Q: Which surface does this 91-residue minibinder cover on its target, thioredoxin from Tumebacillus?

Target: MKQATEQNFATLIEHGVVLADFHASWCPPCSNQLEVLTQIEQETADFLTLIRVDIDHCGQLVHKYGLLSVPTLLLFQEGRVVERIVGVQSKKVLLELITPYLL

Starting binder: SRIKRRIIILLALLLEYIKDIDEPENFQKAVEVIRELREFLKENVDKLKNEEVRAAAEDVIEKAEKPFDTPESILENEAAFERLLDALLAN

A: It covers a patch of helix and loop where the target's Phe47, Leu95, Thr99, Leu102 and Leu103 offer a largely nonpolar surface, accompanied by the charges of Glu43, Lys91, Lys92 and Glu96. The binder's first helix makes most of the contacts, with a few from the second and fourth. All structures and outcomes here are computed estimates, and none has been checked by experiment.

Q: What does I9W do in the binder's first helix?

A: It ranks far worse than the start, our initial baseline. The binder's Ile9 rests against the target's Phe47, Thr99, Leu102 and Leu103, whereas the mutant has no reliably predicted placement. Tryptophan is probably too bulky here.

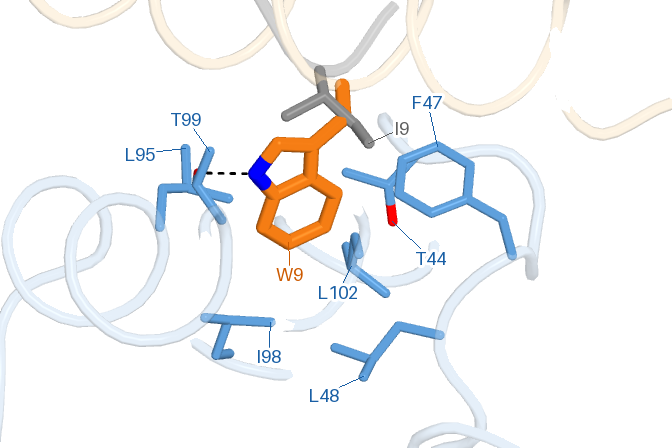
I9W near the target's Phe47, Thr99 and Leu102, with the old side chain gray, the new one orange and target residues blue. Throughout, dashed lines are the polar contacts of just the one model drawn; the text follows the consensus of the predictions, so the two can differ.

Q: And E16G, further along that helix?

A: It is predicted to be very damaging. The binder's Glu16 lies against the target's Lys91 and Lys92, forming a salt bridge with Lys91. With glycine, no convincing complex emerges. Losing the charge and packing could explain this, as could glycine's tendency to loosen helices.

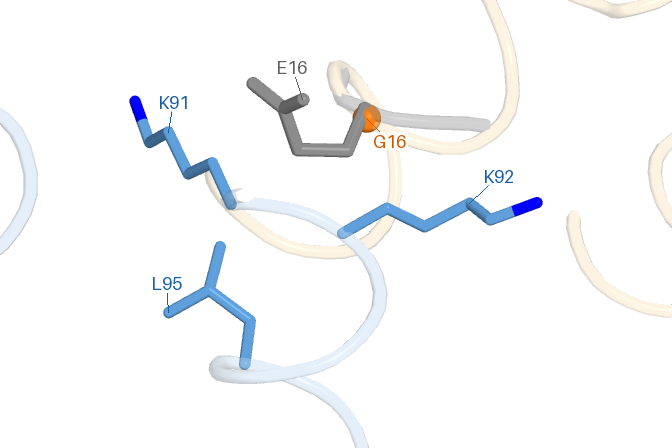
E16G, overlaid on the baseline pose, beside the target's Lys91 and Lys92.

Q: How does A12F+E16D fare?

A: Far worse than the baseline, with an uncertain binding position. The binder's Ala12 only grazes the target's Glu43 and Leu95. Phenylalanine might overfill that space, or the shorter aspartate might fall short of the target's Lys91; the two effects cannot be separated.

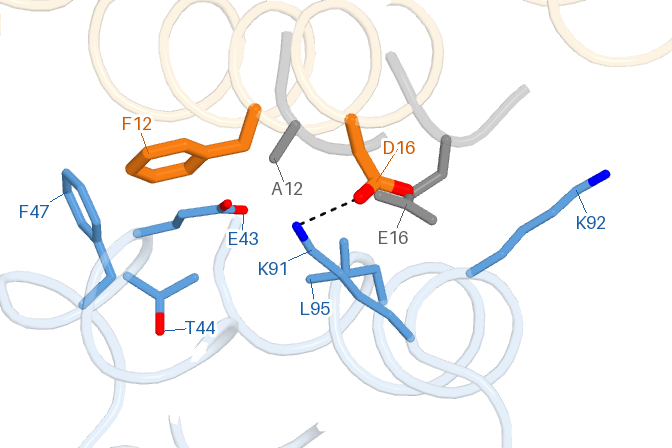
A12F+E16D with the target's Glu43, Lys91, Lys92 and Leu95.

Q: What about reversing two charges with R5E+E16K?

A: This mutant ranks much worse and cannot be placed with confidence. The binder's Arg5, in the first helix, normally leans on the target's Phe47 and donates a hydrogen bond to the backbone of Leu102. Glutamate cannot donate that bond, and the new Lys16 would face two target lysines. Either change could be responsible.

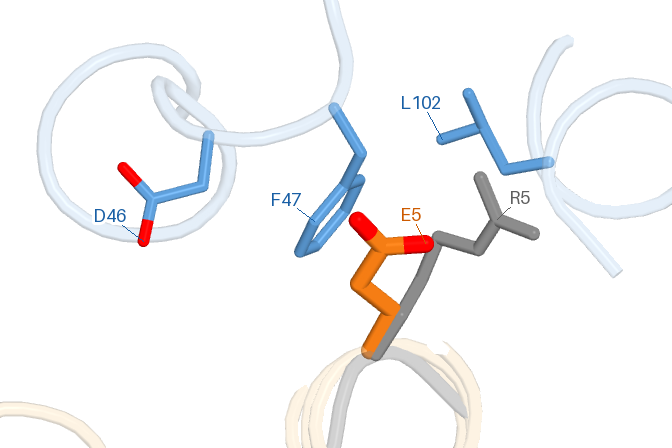
R5E, superimposed on the baseline pose, near the target's Asp46, Phe47 and Leu102.

Q: What happens with I9L?

A: It ranks better and becomes the baseline. The binder's Leu9 keeps the contacts with the target's Phe47, Thr99 and Leu102 but gives up Leu103. Leucine is the same size as isoleucine and branches farther from the backbone, so the gain may reflect a more comfortable fit or its greater preference for helices.

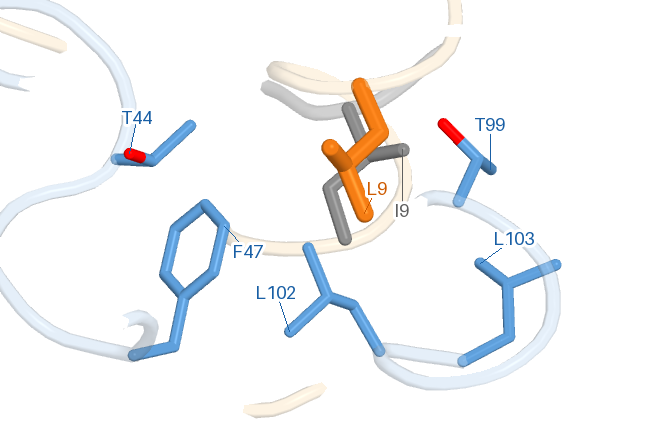
I9L among the target's Phe47, Thr99, Leu102 and Leu103.

Q: And I8F, next door?

A: The prediction is strongly damaging. The binder's Ile8 touches the target's Phe47. Phenylalanine keeps that contact and reaches the target's Glu43, but the binder's Leu89, in the fourth helix, loses its own contact with Glu43. The ring may disturb how the helices sit on the target.

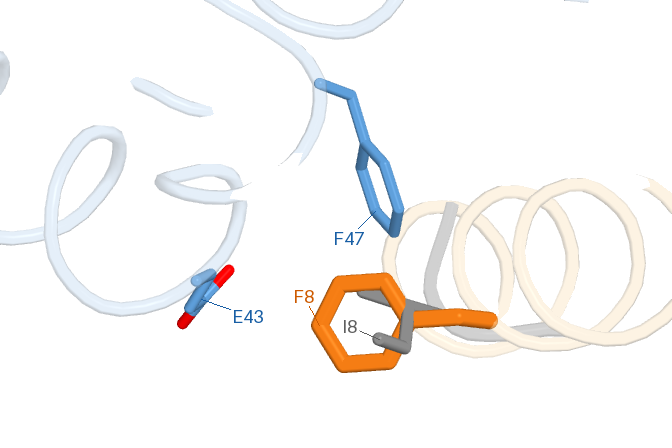
I8F beside the target's Glu43 and Phe47.

Q: Where does E16I+L89K rank?

A: Far below the baseline, without a dependable bound arrangement. Isoleucine cannot form the salt bridge to the target's Lys91. Lysine at binder position 89 could in principle pair with the target's Glu43, but nothing here shows that it does, and neither substitution is isolated.

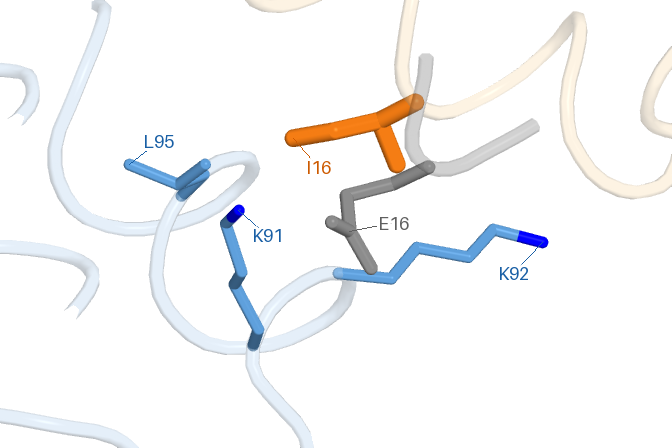
E16I near the target's Lys91, Lys92 and Leu95.

Q: What comes of L10E+A12L, both in the first helix?

A: The pair is predicted to be advantageous and joins I9L in the baseline. The binder's Leu12 settles against the target's Glu43 and Leu95, which alanine hardly reaches, while position 10 has no lasting target contact before or after. Filling a gap is a plausible explanation, although a contribution from Glu10 cannot be excluded.

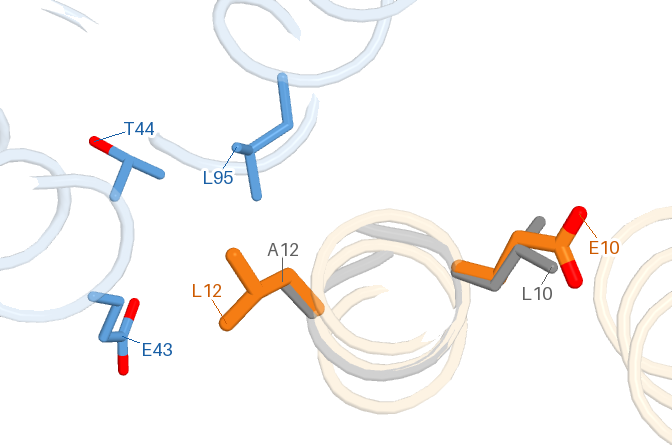
L10E+A12L with the target's Glu43, Thr44 and Leu95.

Q: How about L13F+L89F?

A: It ranks far worse. Both rings keep the target partners of the leucines they replace: Leu95, Glu96 and Thr99 for position 13, and Glu43 for position 89. However, the binder's Leu12 stops packing against the target's Leu95, as does the binder's Tyr17 against Glu96. The added bulk may push these neighbors away.

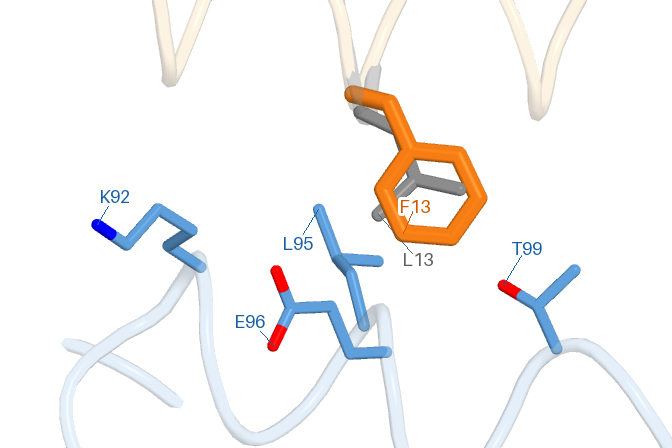
L13F among the target's Leu95, Glu96 and Thr99.

Q: Does T70N, in a binder loop, change anything?

A: It is tolerated, ranking about the same, and is not carried forward. Neither threonine nor asparagine touches the target consistently there, which fits the neutral result.

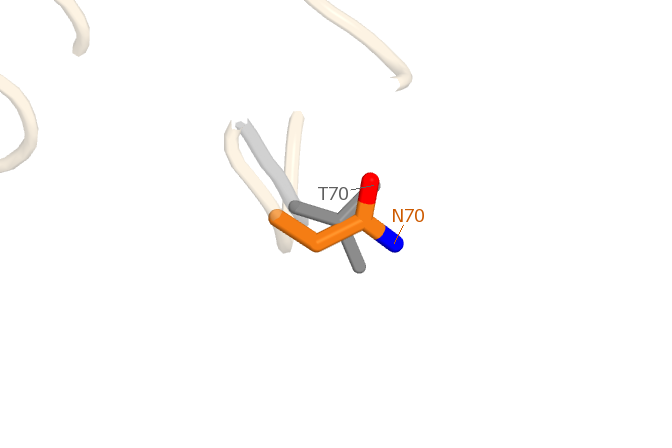
T70N, with no target residue near enough to draw.

Q: What is the prediction for R5K+L9F?

A: Severely damaging. The binder's Lys5 touches the target's Phe47 and Leu102 but lacks arginine's hydrogen bond to the backbone. At position 9, phenylalanine keeps Leu102 while trading Phe47 and Thr99 for the target's Thr44 and Leu95, and the binder's Leu13 also loses Thr99. Together with I9W, this suggests that rings fit poorly there, though R5K may share the blame.

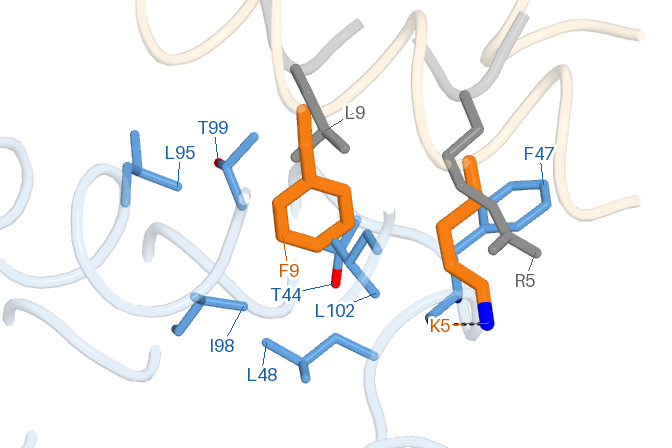
R5K+L9F near the target's Thr44, Phe47, Leu95 and Leu102.

Q: And R2K+E16Q?

A: That mutant ranks worse. The binder's Arg2, at the start of the first helix, hydrogen-bonds to the backbone of the target's Leu103, whereas lysine finds no stable partner. The binder's Gln16 still lies against the target's Lys91 and Lys92 but, being neutral, forms no salt bridge. Either loss could matter.

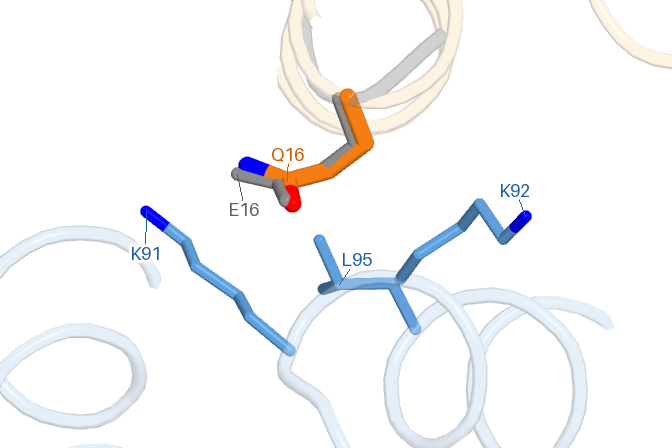
E16Q beside the target's Lys91 and Lys92.

Q: How does L12H compare?

A: It ranks much worse. Histidine retains contact with the target's Glu43 but loses Leu95, and the binder's Leu13 and Leu89 part from the target's Thr99 and Glu43, respectively. A rigid, polar ring seems a poor replacement for leucine beside this nonpolar surface.

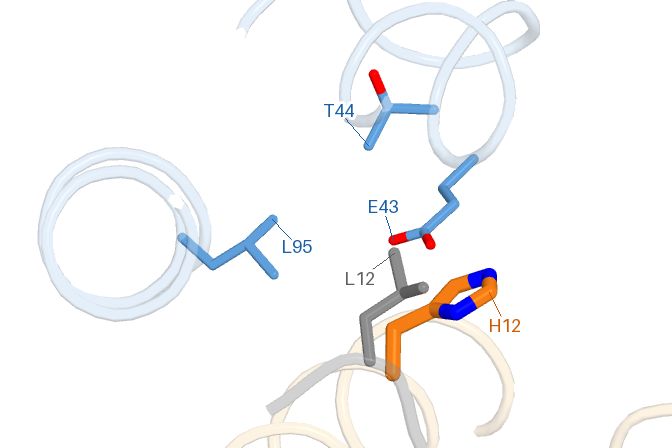
L12H with the target's Glu43, Thr44 and Leu95.

Q: What does I8L+L13D do?

A: It is predicted to be highly damaging, and the mutant's position on the target is unresolved. Aspartate at binder position 13 would put a negative charge against the target's nonpolar Leu95 and acidic Glu96. That looks more disruptive than swapping isomers beside the target's Phe47, but the effect of I8L alone is unknown.

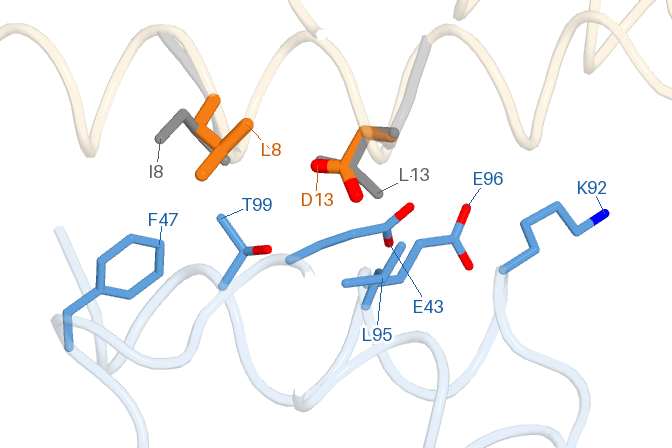
I8L+L13D, overlaid on the baseline pose, with the target's Phe47, Leu95, Glu96 and Thr99.

Q: And E16Y+N26V, spanning the first two helices?

A: This pair ranks far worse and yields no trustworthy complex. In the baseline, the binder's Glu16 pairs with the target's Lys91, and the binder's Asn26 hydrogen-bonds to Lys92. Tyrosine lacks the charge and valine lacks a polar side chain, so both lysines probably lose a partner.

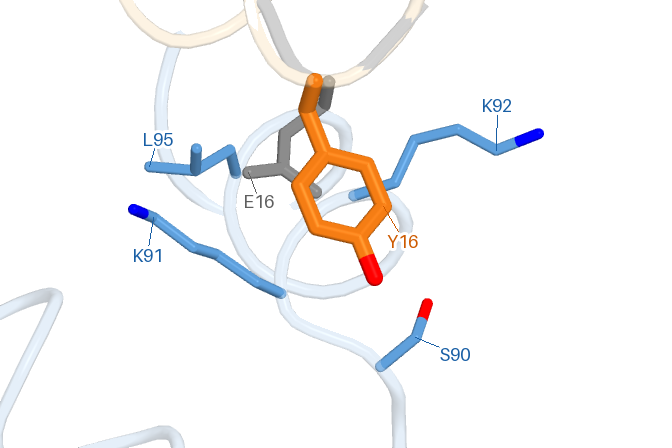
E16Y near the target's Ser90, Lys91 and Lys92.

Q: What is the effect of I8G?

A: It ranks far below the baseline. Without a side chain, binder position 8 no longer touches the target's Phe47, and the helix may also be less stable. Since phenylalanine fares badly too, this position appears to suit an intermediate size.

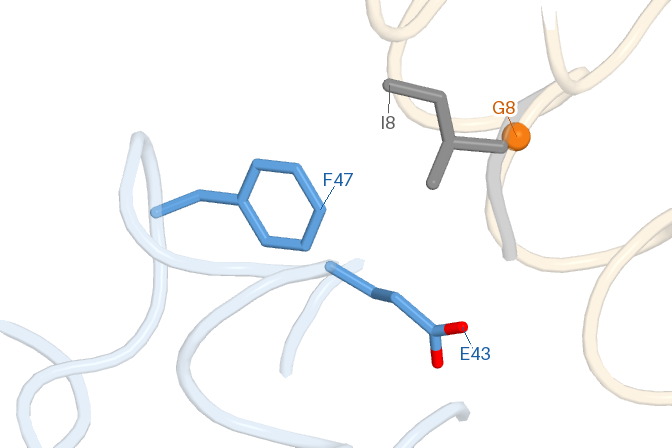
I8G next to the target's Glu43 and Phe47.

Q: How does K29E fare, in the second helix?

A: It is predicted to be neutral, and the baseline keeps Lys29. That lysine forms a salt bridge with the target's Glu96, while glutamate makes no persistent target contact. The bridge appears dispensable, perhaps because water competes well for these charges.

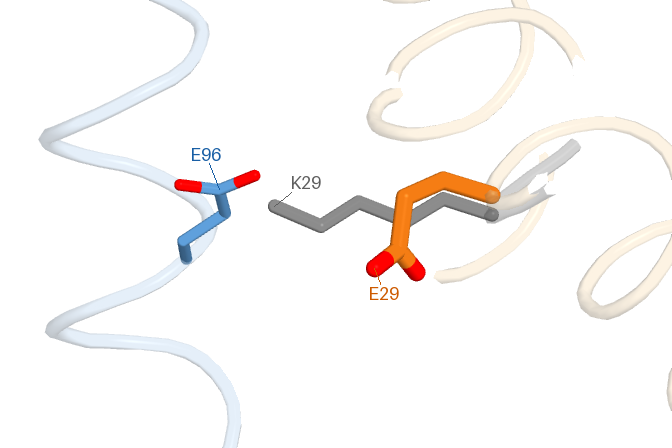
K29E with the target's Glu96.

Q: And L13R?

A: It is predicted to be very damaging. The binder's Leu13 nestles against the target's Leu95, Glu96 and Thr99, whereas arginine merely brushes Thr99 and forms no salt bridge with Glu96. Nonpolar packing apparently matters more here than a complementary charge.

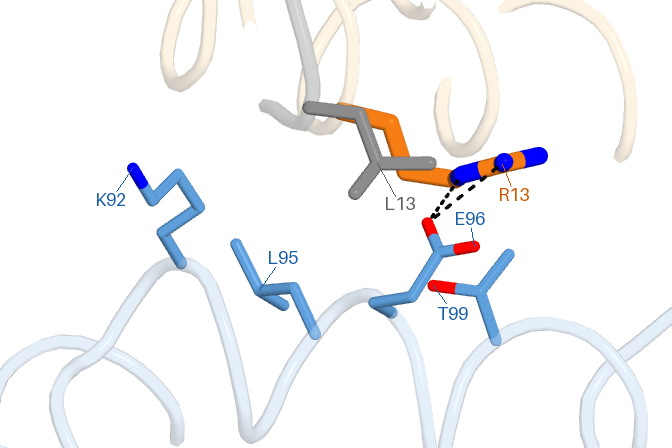
L13R near the target's Leu95, Glu96 and Thr99.

Q: Which design comes out best overall?

A: The one carrying I9L+L10E+A12L. It ranks far better than the start, and its interface is predicted with confidence.

Final binder: SRIKRRIILELLLLLEYIKDIDEPENFQKAVEVIRELREFLKENVDKLKNEEVRAAAEDVIEKAEKPFDTPESILENEAAFERLLDALLAN

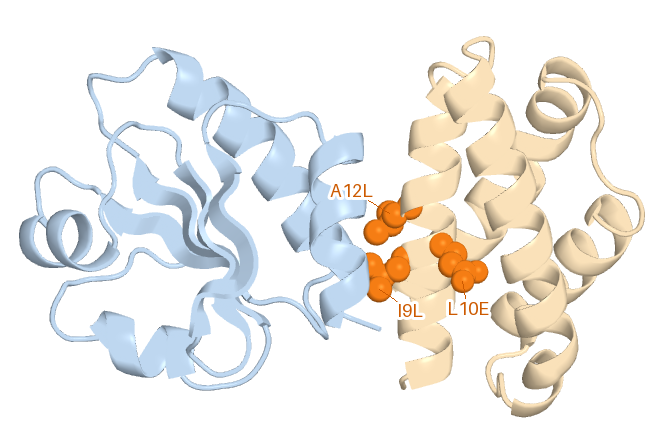
The whole final complex, with the target pale blue, the binder pale orange and the side chains changed by I9L+L10E+A12L as orange spheres.

Q: So what does this target want from a binder?

A: The predictions favor a helix that presents medium-sized aliphatic side chains. The binder's Ile8 and Leu9 cover the target's Phe47, with Leu9 also reaching Thr99 and Leu102, while the binder's Leu12 and Leu13 cover the target's Leu95. Every mutant that puts a ring, a charge or glycine in this row ranks far worse, although several carry a second substitution.

They also favor polar partners at both ends of the row. At one end, the binder's Glu16 meets the target's Lys91 and Lys92. Every mutant replacing it ranks lower, though only glycine is examined alone. At the other, the binder's Arg2 and Arg5 hydrogen-bond to the target's backbone at Leu103 and Leu102, and they seem worth keeping, on the evidence of paired substitutions only. The binder's Lys29 and Thr70 each tolerate the change tried. Above all, the predictions argue against extra bulk that preserves a residue's own contacts at the expense of its neighbors'.